# Mutating a minibinder against glutaredoxin

The target is glutaredoxin from Pseudomonadota.

Target sequence: MSNVVLYTKAYCPFCQRARALLDSKGVQYTNFDIGVQPELRDEMIAKAGGASTVPQIFINDEHIGGCDDMMAIEAQGQLDKKLNATQNA

Starting binder sequence: DNKVIEKLERFFETGSKEALKELYEELFLLLSEKRFNELAELFDEYKENNFKDYELEEELRKAVIEALEEVQ

Predicted complex (target, then binder):
Amino acid sequence: MSNVVLYTKAYCPFCQRARALLDSKGVQYTNFDIGVQPELRDEMIAKAGGASTVPQIFINDEHIGGCDDMMAIEAQGQLDKKLNATQNA
Amino acid sequence: DNKVIEKLERFFETGSKEALKELYEELFLLLSEKRFNELAELFDEYKENNFKDYELEEELRKAVIEALEEVQ
């Protein structure tokens, strides 16, 4: 069971593209809209190592990056592996 | 006759959410995510100045034109 988190804004086509891929795989994710709750922008930047743009995607607390970063992982055949990884400690 | 420039100018004239959405849909079709995000940050700054910063308006126009020239 994976933990997937996205930070997004309204009117963000790349955020929509990223969510569409996850939806197509039946993945449940948490969406934080940083335009609705501005304090979430600072949280995103801290977790993303300074990146201030949306989307920012995290899978099992690993920072994946933005939409293109996730698409690249998918194109390499590695996204399902990350999505199916367990968080067993 | 560039559709992007026409939509940019309409956004500057109206300041509307609808105009911005239409502009972003055109830019999405043409630009990389990185380049799109660079422009989006400038658009956010323009909106934060309540659409009254004509220097930012000109900077945005130039940045959009430059981004479009890069994709030819």

All structures and outcomes here are computed rather than measured, so real binding may differ.

## Trial 1: F28Y

What happens when Phe28, in the binder's second helix, gains a hydroxyl group? Predicted affinity stays about the same, and the starting design remains the parent, the best design so far and the basis for the next mutation. Tyr28 rests against the target's Pro13, Phe14 and Arg17 just as Phe28 does, which suggests that the shared ring does the work.

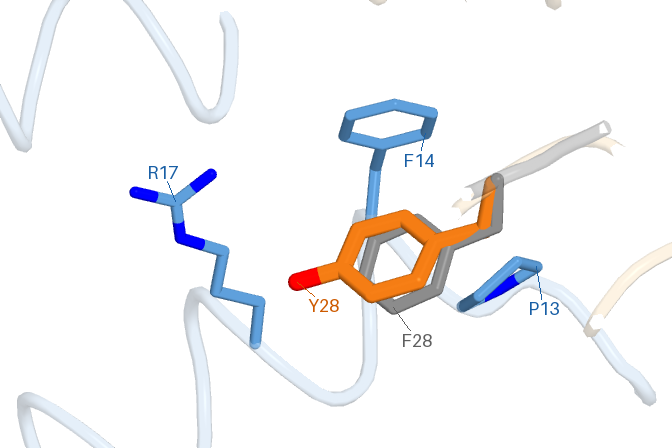
F28Y beside target Pro13, Phe14 and Arg17, with the old side chain in gray, the new one in orange and target residues in blue. Dashes in these pictures mark polar contacts in a single prediction; the description keeps to bonds found in a majority of the models.

## Trial 2: E33Q

How does the binder fare with neutral glutamine in place of Glu33, in its third helix? It ranks far lower. Glu33 lies against the target's Phe14, Cys67 and Asp68 and hydrogen bonds to the backbone of Cys67 and Asp68, whereas the variant has no reliable placement on the target.

Removing a negative charge near Asp68 might look helpful. However, backbone NH groups at the start of a helix often welcome a carboxylate, and that benefit may outweigh the repulsion here.

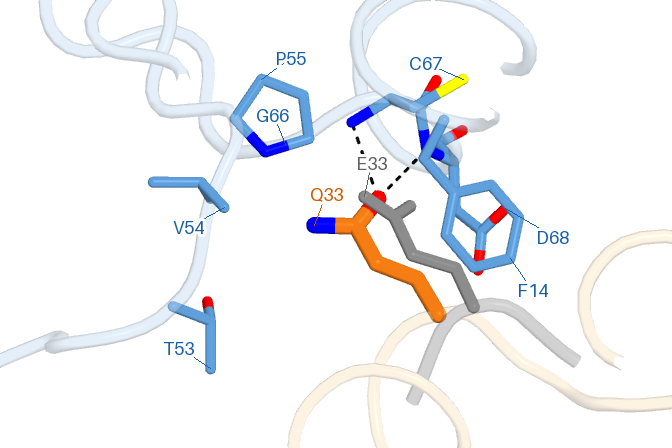
E33Q with target residues including Phe14, Cys67 and Asp68.

## Trial 3: F28W

What does the larger ring system of tryptophan do at binder position 28? Predicted affinity decreases. Trp28 still meets the target's Pro13, Phe14 and Arg17, so the contacts alone do not explain the loss. The bulkier indole may fit this patch less neatly.

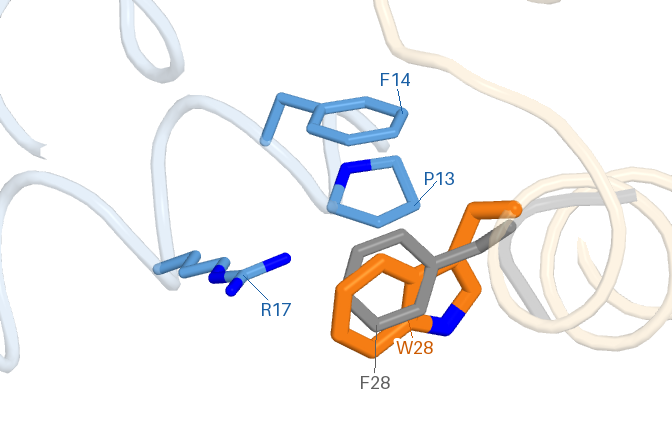
F28W next to target Pro13, Phe14 and Arg17.

## Trial 4: F28M

And if the binder's Phe28 becomes methionine? This mutation ranks far below the parent. Where phenylalanine sits on the target's Pro13, Phe14 and Arg17, methionine leaves the whole complex uncertain. Hydrophobicity alone seems insufficient, perhaps because a flexible chain cannot offer proline and phenylalanine the flat face of a ring.

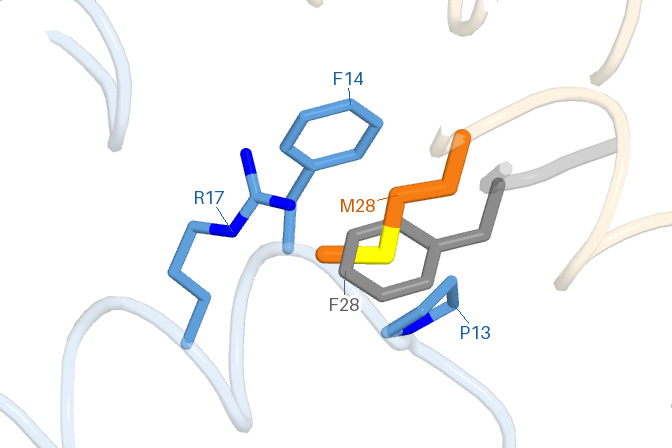
F28M with the target's Pro13, Phe14 and Arg17.

## Trial 5: N37F

What follows from replacing Asn37, in the binder's third helix, with phenylalanine? Predicted affinity decreases sharply. Asn37 touches the target's Thr53 and hydrogen bonds to the backbone of Val54, but with Phe37 no dependable binding arrangement emerges. A phenyl ring cannot make that hydrogen bond and may also be too large for the site.

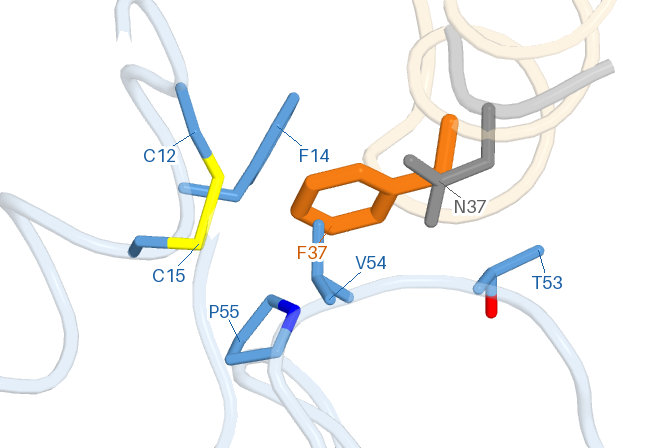
N37F laid onto the parent's pose, with target residues including Thr53, Val54 and Pro55.

## Trial 6: A40Q

How does the design respond when Ala40, one turn along the same helix, becomes glutamine? It ranks higher, and A40Q is carried forward in the new parent. Alanine has no consistent contact with the target, while the longer Gln40 reaches the target's Lys9. The binder's Glu41 also gains a salt bridge to Lys9, so the benefit may come from both the direct contact and its neighbor's new pairing.

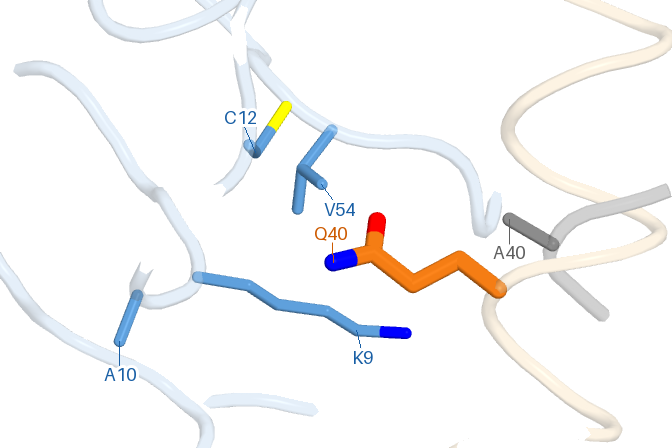
A40Q near target Lys9, Ala10, Cys12 and Val54.

## Trial 7: F28T

What is the effect of threonine in place of the binder's Phe28? The result is a large decrease in predicted affinity. The ring that covers the target's Pro13, Phe14 and Arg17 is gone, and the binder can no longer be placed with confidence. Threonine is probably too small to span this patch, and its branched side chain is also less favorable in a helix.

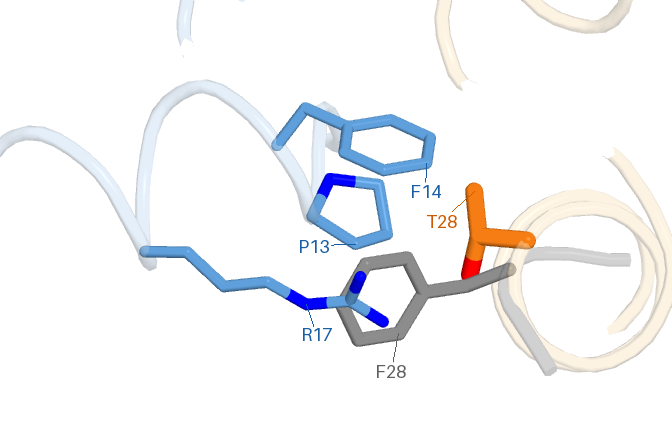
F28T alongside target Pro13, Phe14 and Arg17.

## Trial 8: K3R

What comes of exchanging Lys3 for arginine in the binder's first helix? The ranking is essentially unchanged, so the parent keeps lysine. Neither side chain makes lasting contact with the target, and both carry a positive charge, which probably leaves the interface undisturbed.

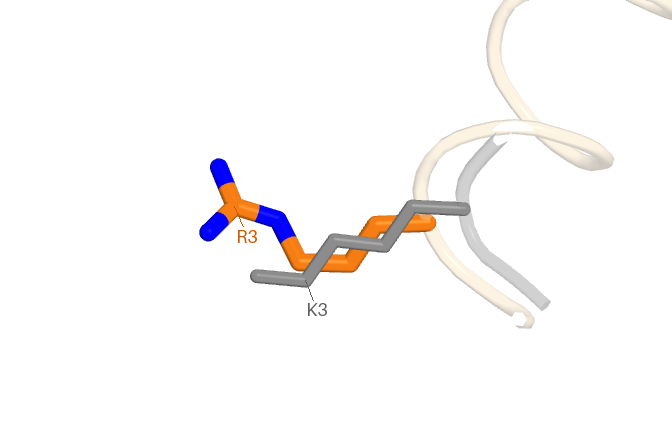
K3R, with no target residue close enough to be drawn.

## Trial 9: F28M

How does methionine at binder position 28 fare now that the parent carries Gln40? Once again it ranks far lower. Phenylalanine's packing against the target's Pro13, Phe14 and Arg17 gives way to an uncertain complex. The added contacts at the target's Lys9 apparently cannot make up for the missing ring.

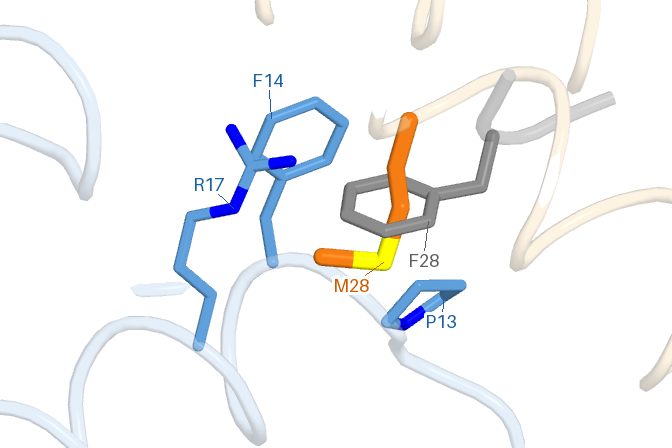
F28M shown with target Pro13, Phe14 and Arg17.

## Trial 10: K21I

What if Lys21, in the binder's second helix, becomes isoleucine? Predicted affinity increases, and K21I joins A40Q in the parent. Lys21 touches the target's Tyr11 in the starting design but holds no steady contact in the A40Q design. Ile21 settles against Tyr11, and a compact hydrophobic side chain plausibly suits that ring better than a mobile, charged one.

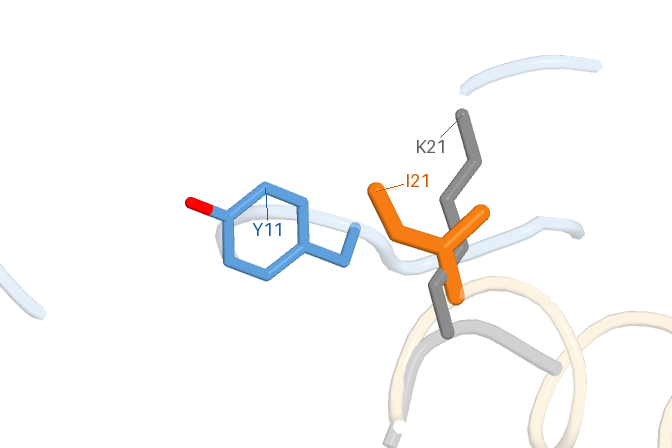
K21I beside the target's Tyr11.

## Trial 11: L20R

What does arginine do in place of the neighboring binder residue, Leu20? The variant ranks far below the parent. Leu20 only grazes the target's Tyr11, yet with Arg20 the binder finds no well-defined position. So light a contact hardly explains the loss, though leucine may support the binder's own helix packing in a way that a charged residue cannot.

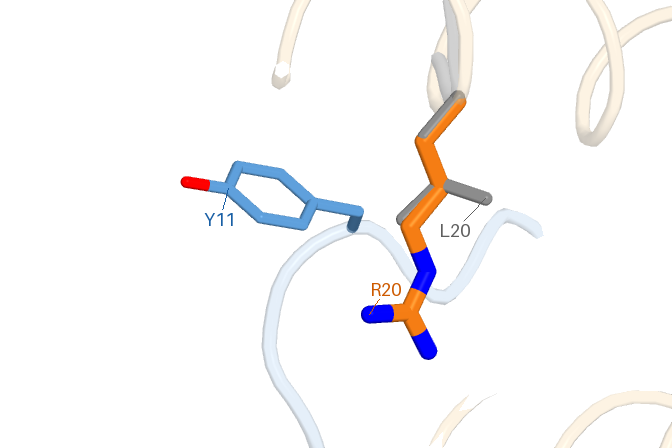
L20R laid onto the parent's pose, with target Tyr11.

## Trial 12: E25L

How does leucine compare with Glu25, further along the binder's second helix? It ranks higher, making E25L part of the parent. Glutamate has no persistent target contact, and leucine only brushes the target's Pro13. That touch is a thin explanation, but a nonpolar, helix-favoring residue may suit the edge of this hydrophobic patch better than a charge does.

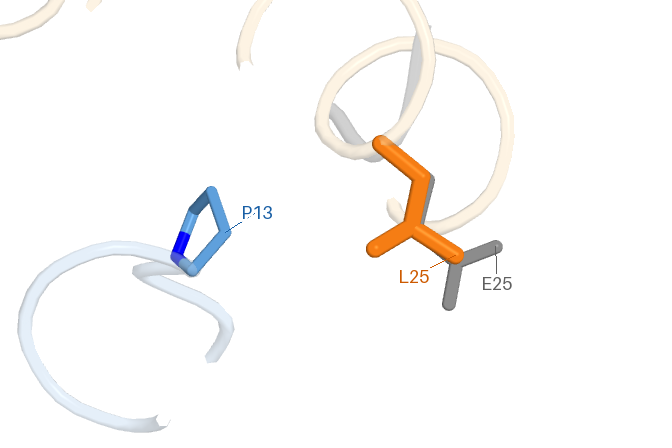
E25L near the target's Pro13.

## Trial 13: D44G

What happens when Asp44, in the binder's third helix, becomes glycine? Predicted affinity decreases steeply. Asp44 forms a salt bridge with the target's Lys9, and the glycine variant has no trustworthy pose. Glycine removes the charge and also tends to loosen helices, and this trial cannot separate the two effects.

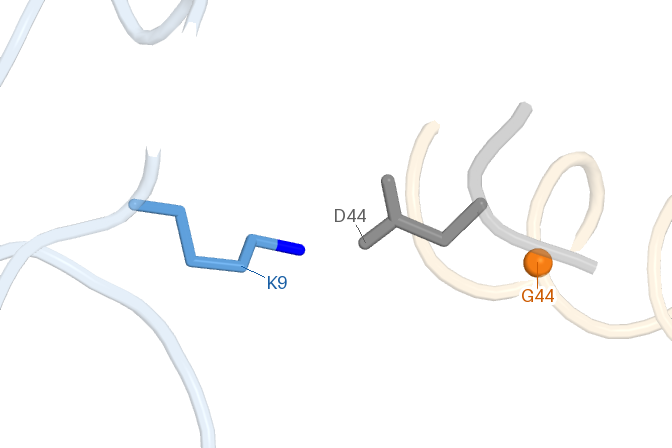
D44G with the target's Lys9.

## Trial 14: L20R

How does arginine at binder position 20 fare with Leu25 in the parent? It ranks far lower here too. Leucine's faint contact with the target's Tyr11 again gives way to an unresolved binding arrangement. Since the result holds with either glutamate or leucine at position 25, the cause probably lies at position 20 itself.

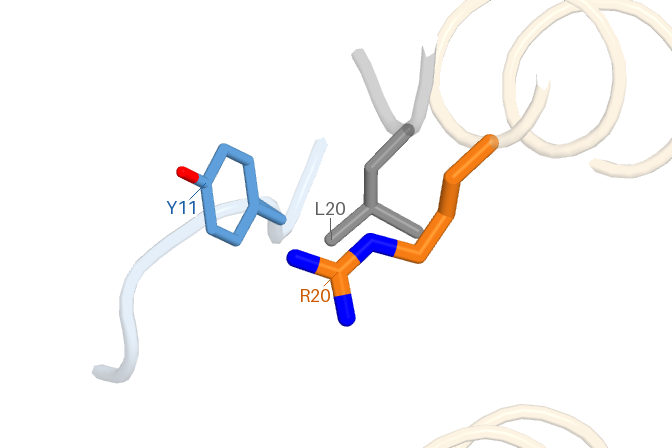
L20R next to target Tyr11.

## Trial 15: Y46W

What results from swapping Tyr46 for tryptophan in the binder's third helix? There is a large decrease in predicted affinity. Neither residue has a stable contact with the target, but the binder's Gln40 loses its contact with the target's Lys9. The larger ring may shift the binder's helices and so disturb the interface indirectly.

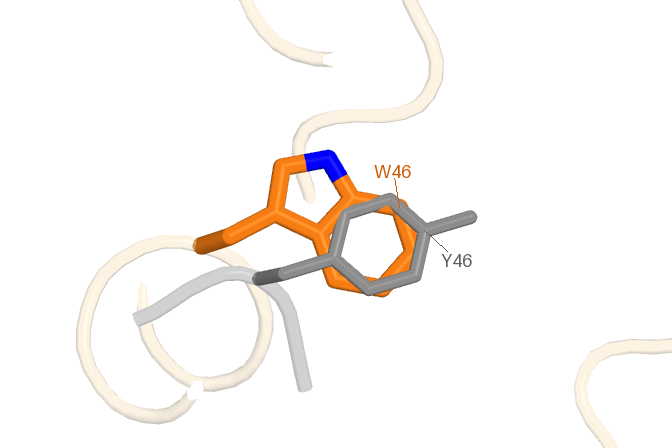
Y46W, with no target residue near enough to appear.

## Trial 16: L25M

What changes when the binder's Leu25 becomes methionine? Predicted affinity holds about level, and leucine stays. Met25 lightly touches the target's Pro13, as leucine does, and also skims Gln16. This peripheral position seems to accept either nonpolar side chain.

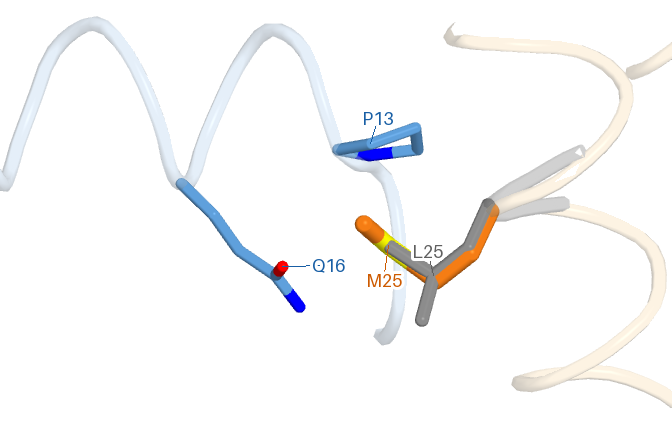
L25M beside target Pro13 and Gln16.

## The design with K21I, E25L and A40Q

The best design overall is the one from trial 12, which combines K21I, E25L and A40Q. It ranks far higher than the start, and its interface is predicted with confidence.

Final binder sequence: DNKVIEKLERFFETGSKEALIELYLELFLLLSEKRFNELQELFDEYKENNFKDYELEEELRKAVIEALEEVQ

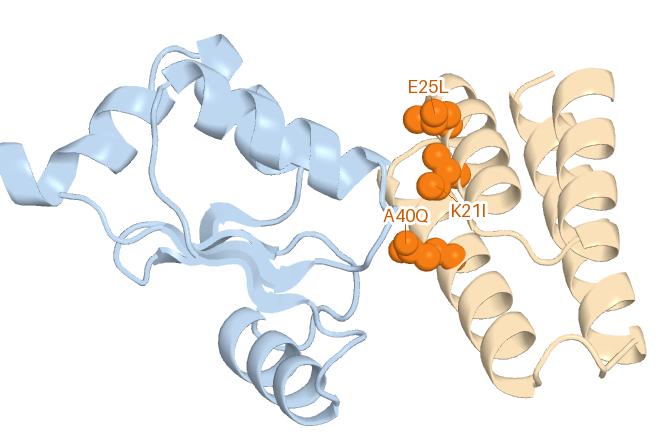
The whole final complex, with the target in pale blue, the binder in pale orange and the side chains changed by K21I, E25L and A40Q as orange spheres.

## What this target wants from a binder

The predictions favor nonpolar cover for the target's Tyr11, Pro13 and Phe14. Binder position 28 calls for an aromatic ring, with phenylalanine and tyrosine about equal and tryptophan behind them. Isoleucine is preferred to lysine at 21, and leucine or methionine suits 25. The binder's Lys17, Tyr24 and Phe36 also line this surface, although no trial tests them.

Along the third helix, the predictions favor polar side chains. Glutamate at 33 and asparagine at 37 hydrogen bond to the target's backbone, while glutamine at 40 and the acidic residues at 41 and 44 gather around the target's Lys9.

The changes to avoid, judging by predicted affinity, are removing the ring at 28 and introducing glutamine at 33, phenylalanine at 37 or glycine at 44. Arginine at 20 and tryptophan at 46 are also strongly disfavored, so a position with little or no target contact is not necessarily free to change.